Nanobody swaps against a Rhizopus SAM domain-containing protein

The site is a helical surface where nonpolar side chains lie beside both acidic and basic ones. A binder has to cover the greasy part while accommodating the charges around it, since burying a charge without a partner is costly. The target is a SAM domain-containing protein from Rhizopus, possibly just one domain of it, and the binder is a nanobody.

Target sequence: MEEEFCCNCDSYSKHYEFEGKKQIEVFLDIHDLSQYYDTFINEGFDRILSLLDITESDLISLNVKRGHRRLLQRAIATVRGVPVSTPIIILPY

Starting nanobody: DVQLVESGGGLVQPGGSLRLSCAASGDINIISLMGWYRQAPGKQRELVATIKYSGKTNYADSVKGRFTISRDNAKNTVYLQMNSLRPEDTAVYYCNAIEVDLLFISYDYWGQGTLVTVSS

Predicted structure:
């Protein structure tokens, strides 16, 4: 992986940086859940792929508030292509 | 594909004010970050201000207290209110936007620039 950086005005479009943690930061910022950033990173939820598989049990153990868990679970379902009109089934485990 | 259209540049006297606007249009998913950069003749492009989707802002030290960035997420538009303008603020101001797709891949876009001249 290359950390090479170009200083020209149109060169900031390249994905030369490690994007995993930044993707999590952006995801949480968009949903106003940035308060959980450090918690997620410290537990290794630092890639969108890992985040997509997070369970209700994981979120409870990380002390994510109930309403925030539902918001997060809806946001993840949207990434997976589930329509807003489709109810989300929350498994207790 | 996203297009950025800037407006609001012009000639203004020292101590004056200008308001820049930049509207993003096209096939937009979510614009995670918007911002303004500037480039004076013979100098490197420098950050002026950025604003996240959430509204959290960041400013260059040289403009703090004088410039205010804001955005309207419904219109995908960013604004820069420039007050107490100084001759050293003379530059071409560029709008920048970072779009993310459904898989959170980032795409960087730039406007063509709008000239701000602060002179008697």
């Amino acid at each position: 992986m290359e950390e090479e950086f170009c200083c020209n005005c149109d060169s900031y479009s390249k994905h030369y940086e490690f994007e995993g943690k930044k993707q999590i930061e952006v995801f949480l910022d968009i949903h106003d859940l940035s308060q959980y950033y450090d918690t997620f990173i410290n537990e290794g939820f630092d890639r969108i792929l890992s985040l997509l598989d997070i369970t209700e049990s994981d979120l409870i153990s990380l002390n994510v508030k109930r309403g925030h868990r539902r918001l997060l679970q809806r946001a993840i379902a949207t990434v997976r292509g589930v329509p807003v009109s489709t109810p989300i089934i929350i498994l207790p485990y | 594909d996203v297009q950025l259209v800037e407006s609001g540049g012009g000639l203004v006297q020292p101590g004056g004010s200008l308001r820049l606007s930049c509207a993003a249009s096209g096939d937009i998913n979510i614009i995670s970050l918007m911002g303004w950069y500037r480039q004076a003749p013979g100098k490197q492009r420098e950050l002026v201000a950025t604003i996240k989707y959430s509204g959290k802002t960041n400013y260059a030290d040289s403009v703090k207290g004088r410039f205010t960035i804001s955005r309207d997420n419904a219109k995908n538009t960013v604004y820069l209110q420039m007050n107490s303008l100084r001759p050293e603020d003379t530059a071409v101001y560029y709008c920048n936007a970072i779009e993310v797709d459904l898989l959170f891949i980032s795409y960087d876009y730039w406007g063509q620039g709008t000239l701000v001249t602060v002179s008697s």

All structures and outcomes here come from computational prediction and may differ from real binding. Numbering runs sequentially along each chain, with no antibody scheme.

At the start, the binder's CDR1 residue Ile30 and CDR2 residue Tyr53 both rest on target Ile30. Also in CDR2, Lys52 forms a salt bridge with target Glu25, and Ser54 hydrogen bonds to target Asp29. In CDR3, Val100 meets target Val26, and Phe104 lies against target Gln23, Val26, Phe27 and Ile48. Swaps are always in the binder, and each mutant is compared with the template, the best design so far.

1. I98E replaces a CDR3 isoleucine that has no consistent target contact. The complex is predicted to be much tighter than the starting one, and this mutant becomes the template. Glu98 forms a salt bridge with target Lys22, the likely source of the gain. The pose also shifts: binder Lys56 gains a hydrogen bond to target Ser34, while the Phe104 backbone loses one to target Gln23.

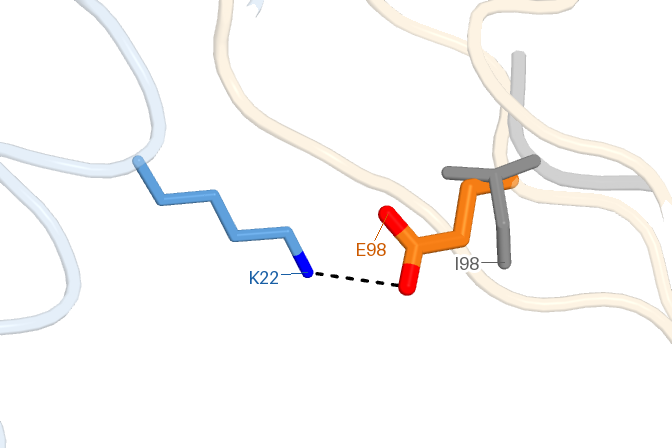
I98E beside target Lys22, with the old side chain gray, the new one orange and the target's residues blue. Throughout, dashed lines are the polar contacts of just the one model drawn; a bond that most other predictions lack is treated as absent in the text.

2. Y53V+L103M changes the tyrosine on target Ile30 and a CDR3 leucine that grazes target Ile48. The pair makes predicted binding much weaker and is dropped. Val53 still meets target Ile30 and the Met103 backbone bonds to target Gln23, but the pose moves, Phe104 leaves target Val26 and the Lys56 bond breaks. Valine may be a poor substitute for the broad ring, though either swap could be responsible.

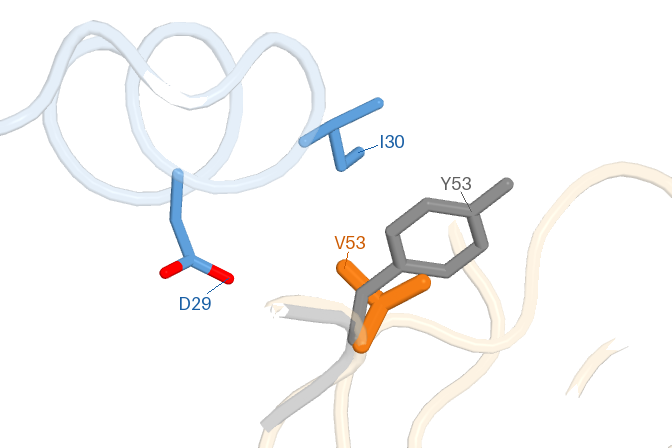
Y53V near target Asp29 and Ile30, with the old binder laid onto the new pose.

3. Y53T+K56R alters two CDR2 residues, the tyrosine on target Ile30 and the lysine bonded to target Ser34. With these swaps, the modelled complex seems far looser, and the template stands. No reliable pose emerges, so new contacts cannot be read. Losing the aromatic surface is a plausible cause, but the arginine may contribute.

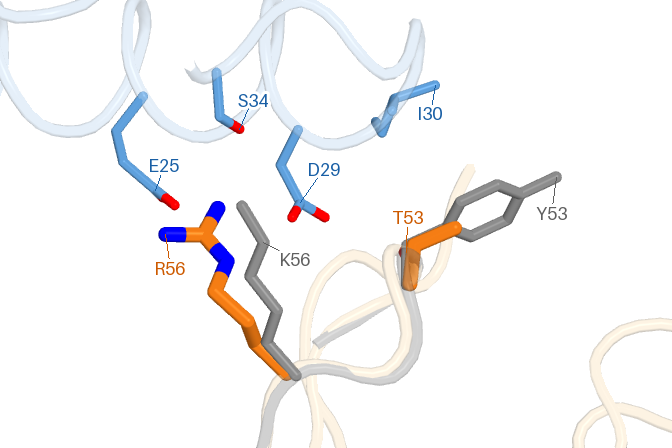
K56R and Y53T laid onto the earlier pose, near target Glu25, Asp29, Ile30 and Ser34.

4. T57A+E98K+D108N reverses the charge paired with target Lys22 and changes two residues without steady contacts, in CDR2 and CDR3. Carrying these, the predicted complex appears less stable, and the mutant is set aside. None of the new residues holds the target, and the shifted pose trades the Lys56 bond for the Phe104 backbone bond. The missing salt bridge is the likeliest explanation, as one lysine cannot pair with another.

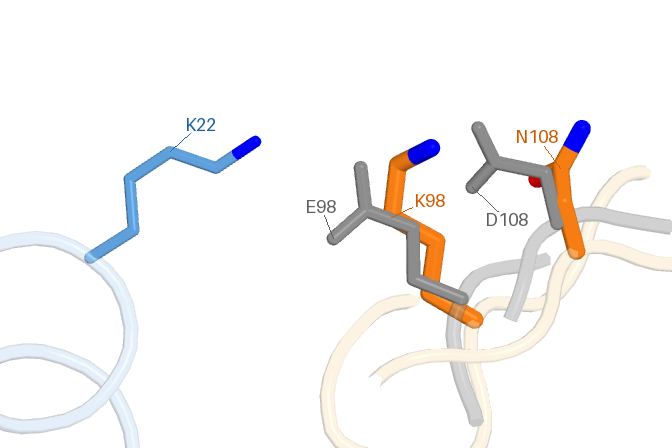
E98K and D108N, with target Lys22.

5. S32A+L33Q+I105T changes CDR1 Ser32, which sits on target Val26, its noncontacting neighbor Leu33, and CDR3 Ile105, which brushes target Gln23. The predicted change in binding is about nil, so the template stays. Ala32 keeps the Val26 contact, Gln33 finds no partner, and Thr105 only skims target Glu19 and Gln23. The serine hydroxyl seems dispensable in this combination.

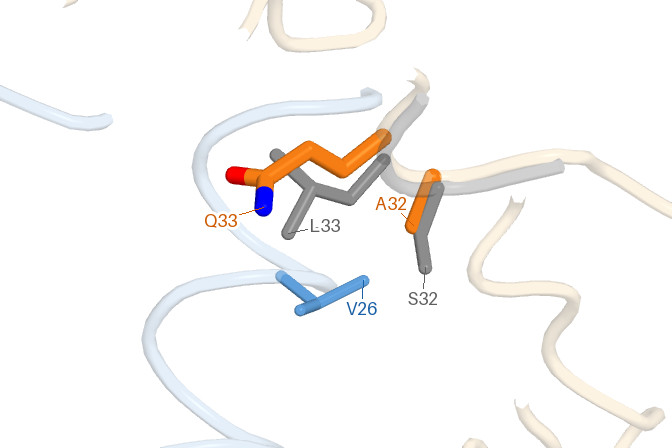
S32A and L33Q, with target Val26.

6. Y53F+V100L+I105L changes residues touching target Ile30, Val26 and, lightly, Gln23. The prediction marks this as a large setback, and it is not kept. Phe53 and Leu100 retain their partners, but Leu105 has none. The pose shifts, and Phe104 regains its backbone bond while slipping off target Val26; the Lys56 bond also goes. The bulkier Leu100 may crowd Phe104, or the tyrosine hydroxyl may matter in a way the contacts do not show.

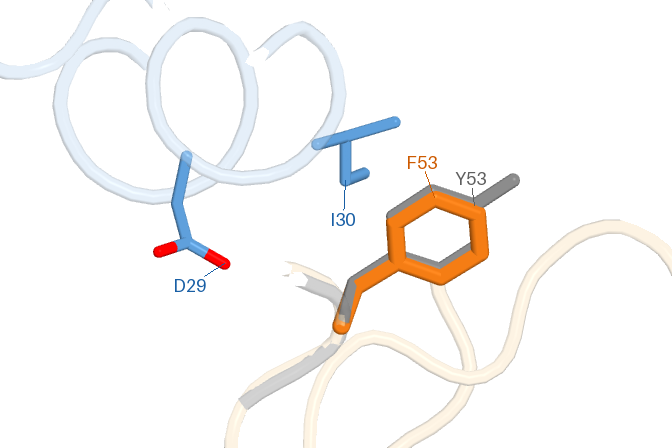
Y53F near target Asp29 and Ile30, with the old binder laid onto the new pose.

7. L103E puts an acid in place of the leucine at the fringe of target Ile48. The mutant is predicted to bind about as tightly as the template, which is retained. Glu103 makes no steady contact, and the Phe104 backbone bond to target Gln23 returns. This side chain probably stays exposed enough for water to accommodate a charge.

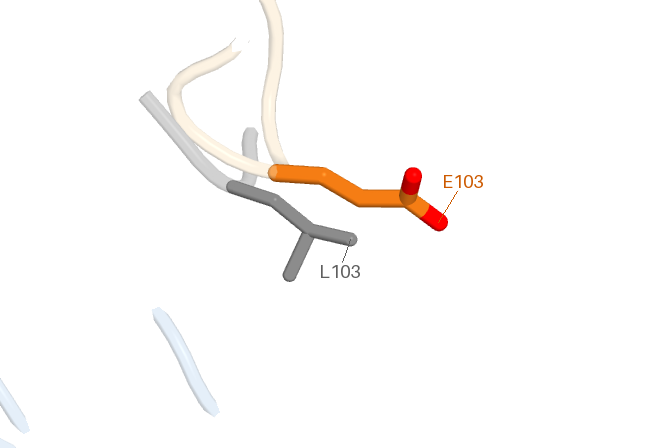
L103E, with no target residue close enough to draw.

8. V100A+I105V trims two CDR3 side chains, one against target Val26 and one barely reaching target Gln23. Together they make predicted binding stronger, giving a new template. Ala100 only grazes Val26, but Val105 settles on Gln23, the Leu103 backbone bonds to Gln23, and Phe104 extends to target Val79. Smaller neighbors may let the loop seat its ring better, although neither swap is tested alone. The Lys56 bond to target Ser34 disappears, so it seems inessential.

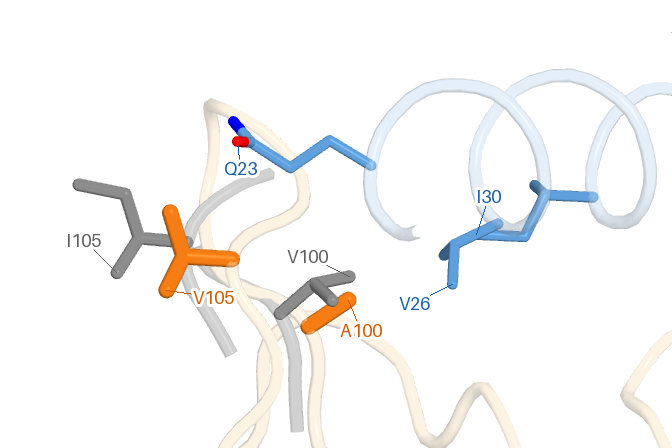
V100A and I105V near target Gln23, Val26 and Ile30.

9. K52H+F104Q replaces the lysine that pairs with target Glu25 and leans on Asp29, along with the ring now touching target Gln23, Val26, Phe27, Ile30, Ile48 and Val79. With both swaps, the predicted complex seems far more loosely bound, and they are discarded. The model finds no trustworthy pose. Histidine is shorter than lysine and mostly neutral, and glutamine suits a greasy patch poorly, so either could explain the loss.

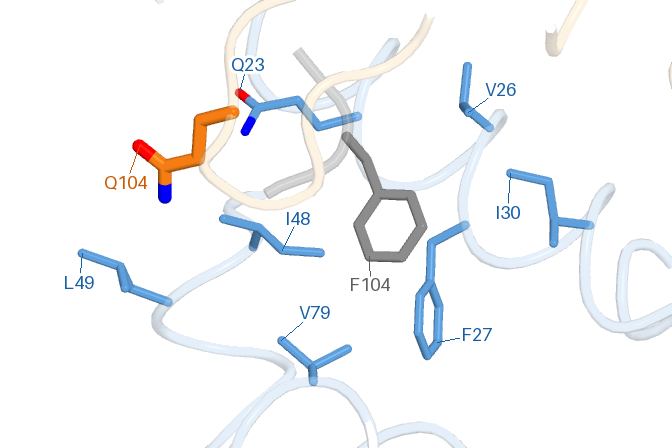
F104Q laid onto the earlier pose, among target Gln23, Val26, Phe27, Ile30, Ile48, Leu49 and Val79.

10. Y53R changes only the tyrosine, which in this template rests on target Ile30 and bonds through its backbone to target Asp29. The computed complex appears much less stable, so the tyrosine stays. No dependable pose is found. This isolated swap suggests that a flexible cation cannot replace the ring on a nonpolar partner, even with an acid nearby.

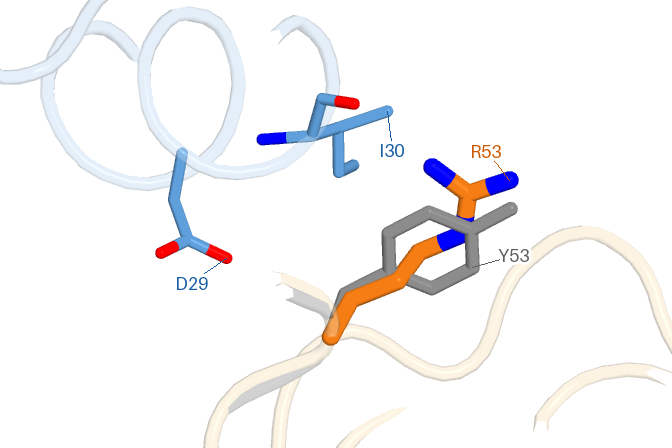
Y53R laid onto the earlier pose, near target Asp29 and Ile30.

11. E99N+L102Q+D108N neutralizes two CDR3 acids that lack steady contacts and replaces a leucine that skims target Val79. Predicted binding increases, and all three enter the template. Gln102 still just reaches Val79 and neither asparagine engages the target, so the contacts do not explain the gain. Less negative charge facing an acidic target is one possibility.

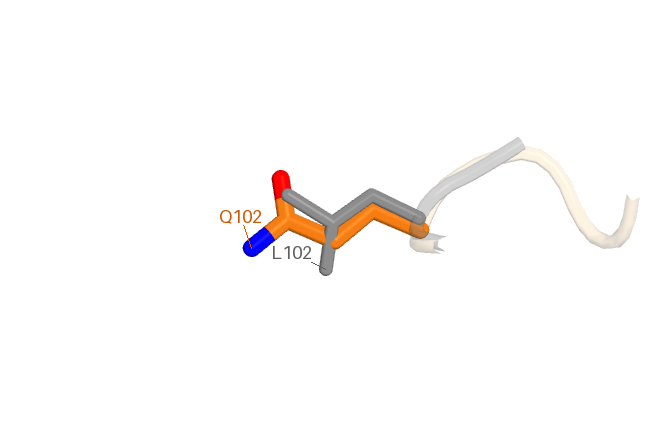
L102Q, with no target residue near enough to show.

12. S32A+S54R changes the serine on target Val26 and the serine that hydrogen bonds to target Asp29. By prediction this is likely a major setback, and the template is unchanged. The mutant has no convincing pose. Since S32A was tolerated in mutant 5, suspicion falls on Arg54, which may be too long for the serine's close bonding geometry.

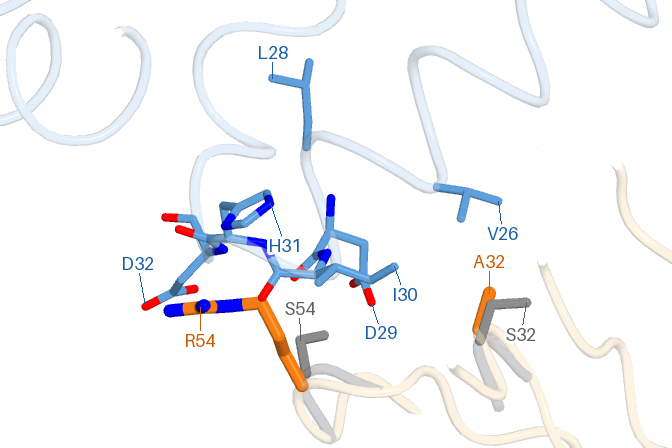
S54R and S32A laid onto the earlier pose, near target Val26, Leu28, Asp29, Ile30, His31 and Asp32.

13. E98S+L103I+S106W alters the partner of target Lys22, the leucine whose backbone bonds to target Gln23, and a CDR3 serine lightly touching target Lys22 and Val26. This complex is predicted to be far less tight than the template and is not pursued. Its pose is too uncertain to read. Serine cannot form the salt bridge and tryptophan may crowd the helix, but the effects cannot be separated.

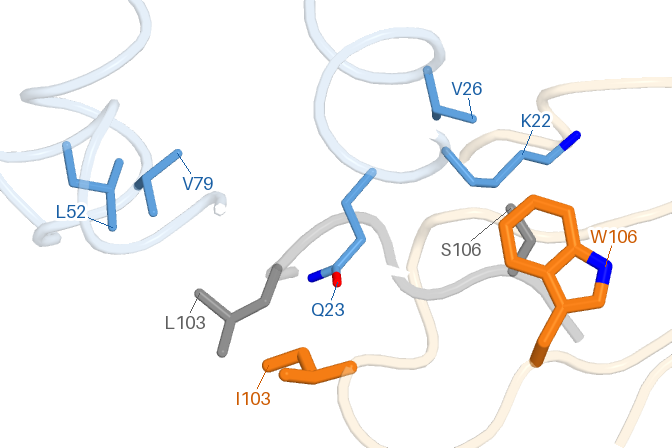
S106W and L103I laid onto the earlier pose, near target Lys22, Gln23, Val26, Leu52 and Val79.

14. S54D replaces only the serine bonded to target Asp29. It makes computed binding much weaker and is rejected. Asp54 keeps the backbone bond but loses the side-chain one and presses its carboxylate close to Asp29. The pose shifts, and binder Lys52 comes off Asp29. Repulsion between the acids probably compounds the loss of the hydroxyl donor.

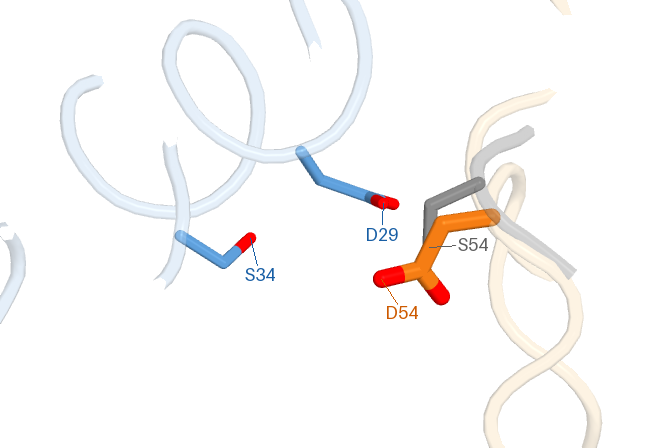
S54D near target Asp29 and Ser34.

15. N29S changes a CDR1 asparagine with no lasting target contact. With it, the modelled complex seems about as tightly bound, and the template remains. Ser29 also stays clear of the target, which probably explains the indifference.

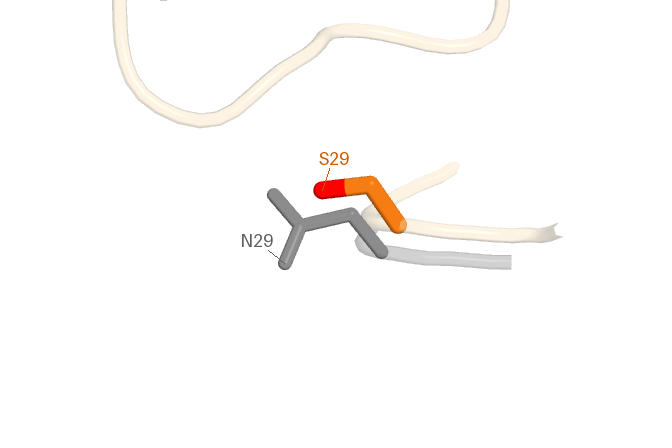
N29S, with no target residue within drawing range.

16. I30V+S32D+S54Y changes the residues that meet target Ile30, Val26 and Asp29, respectively. Carrying these, the complex is expected to be less stable, and they are not adopted. Val30 keeps its contact, while binder Asp32 lands against target Ile30 and the like-charged Asp29. Tyr54 lies on target Ile30, His31 and Asp32, but positions 53 and 54 both lose their bonds to Asp29. The added packing apparently fails to offset the lost bonds and the repulsion.

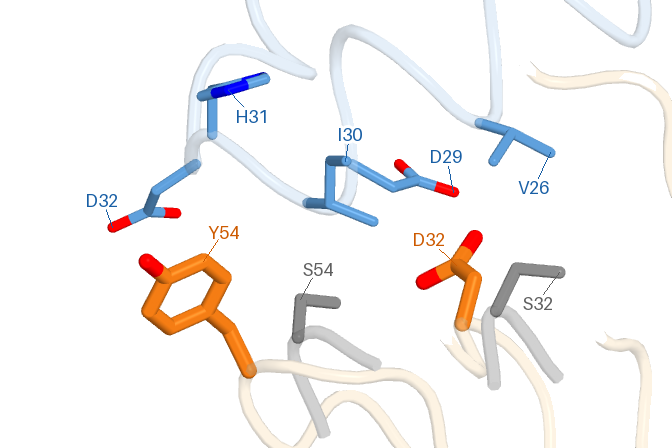
S54Y and S32D near target Val26, Asp29, Ile30, His31 and Asp32.

The best design is mutant 11, carrying I98E+E99N+V100A+L102Q+I105V+D108N. It has a confidently modelled interface and is predicted to bind far better than the start.

Final nanobody: DVQLVESGGGLVQPGGSLRLSCAASGDINIISLMGWYRQAPGKQRELVATIKYSGKTNYADSVKGRFTISRDNAKNTVYLQMNSLRPEDTAVYYCNAENADQLFVSYNYWGQGTLVTVSS

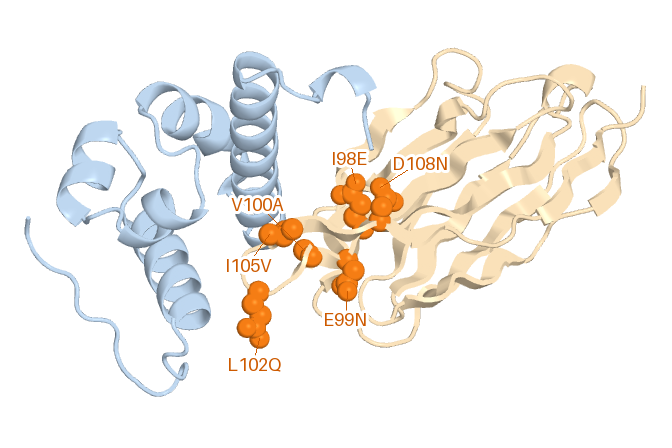
The final complex, with the target pale blue, the binder pale orange and side chains that differ from the start as orange spheres.

The predictions favor a nonpolar center flanked by matched charges. Binder Phe104 covers target Val26, Phe27, Ile30, Ile48 and Val79, while binder Ile30 and Tyr53 rest on target Ile30. An acid at position 98 pairs with target Lys22, the clearest single gain, and Lys52 pairs with target Glu25, though it is never swapped alone. Target Asp29 is best served by the small hydroxyl of Ser54 and the backbones of residues 53 and 54.

The predictions also favor compact side chains at 100 and 105, which accompany a close fit of CDR3 on target Gln23, and, as a group, neutral amides at 99, 102 and 108. They argue against acids near target Asp29, bulky residues at 54, giving up the acid at 98, and replacing Tyr53, for which every mutant tried fares much worse.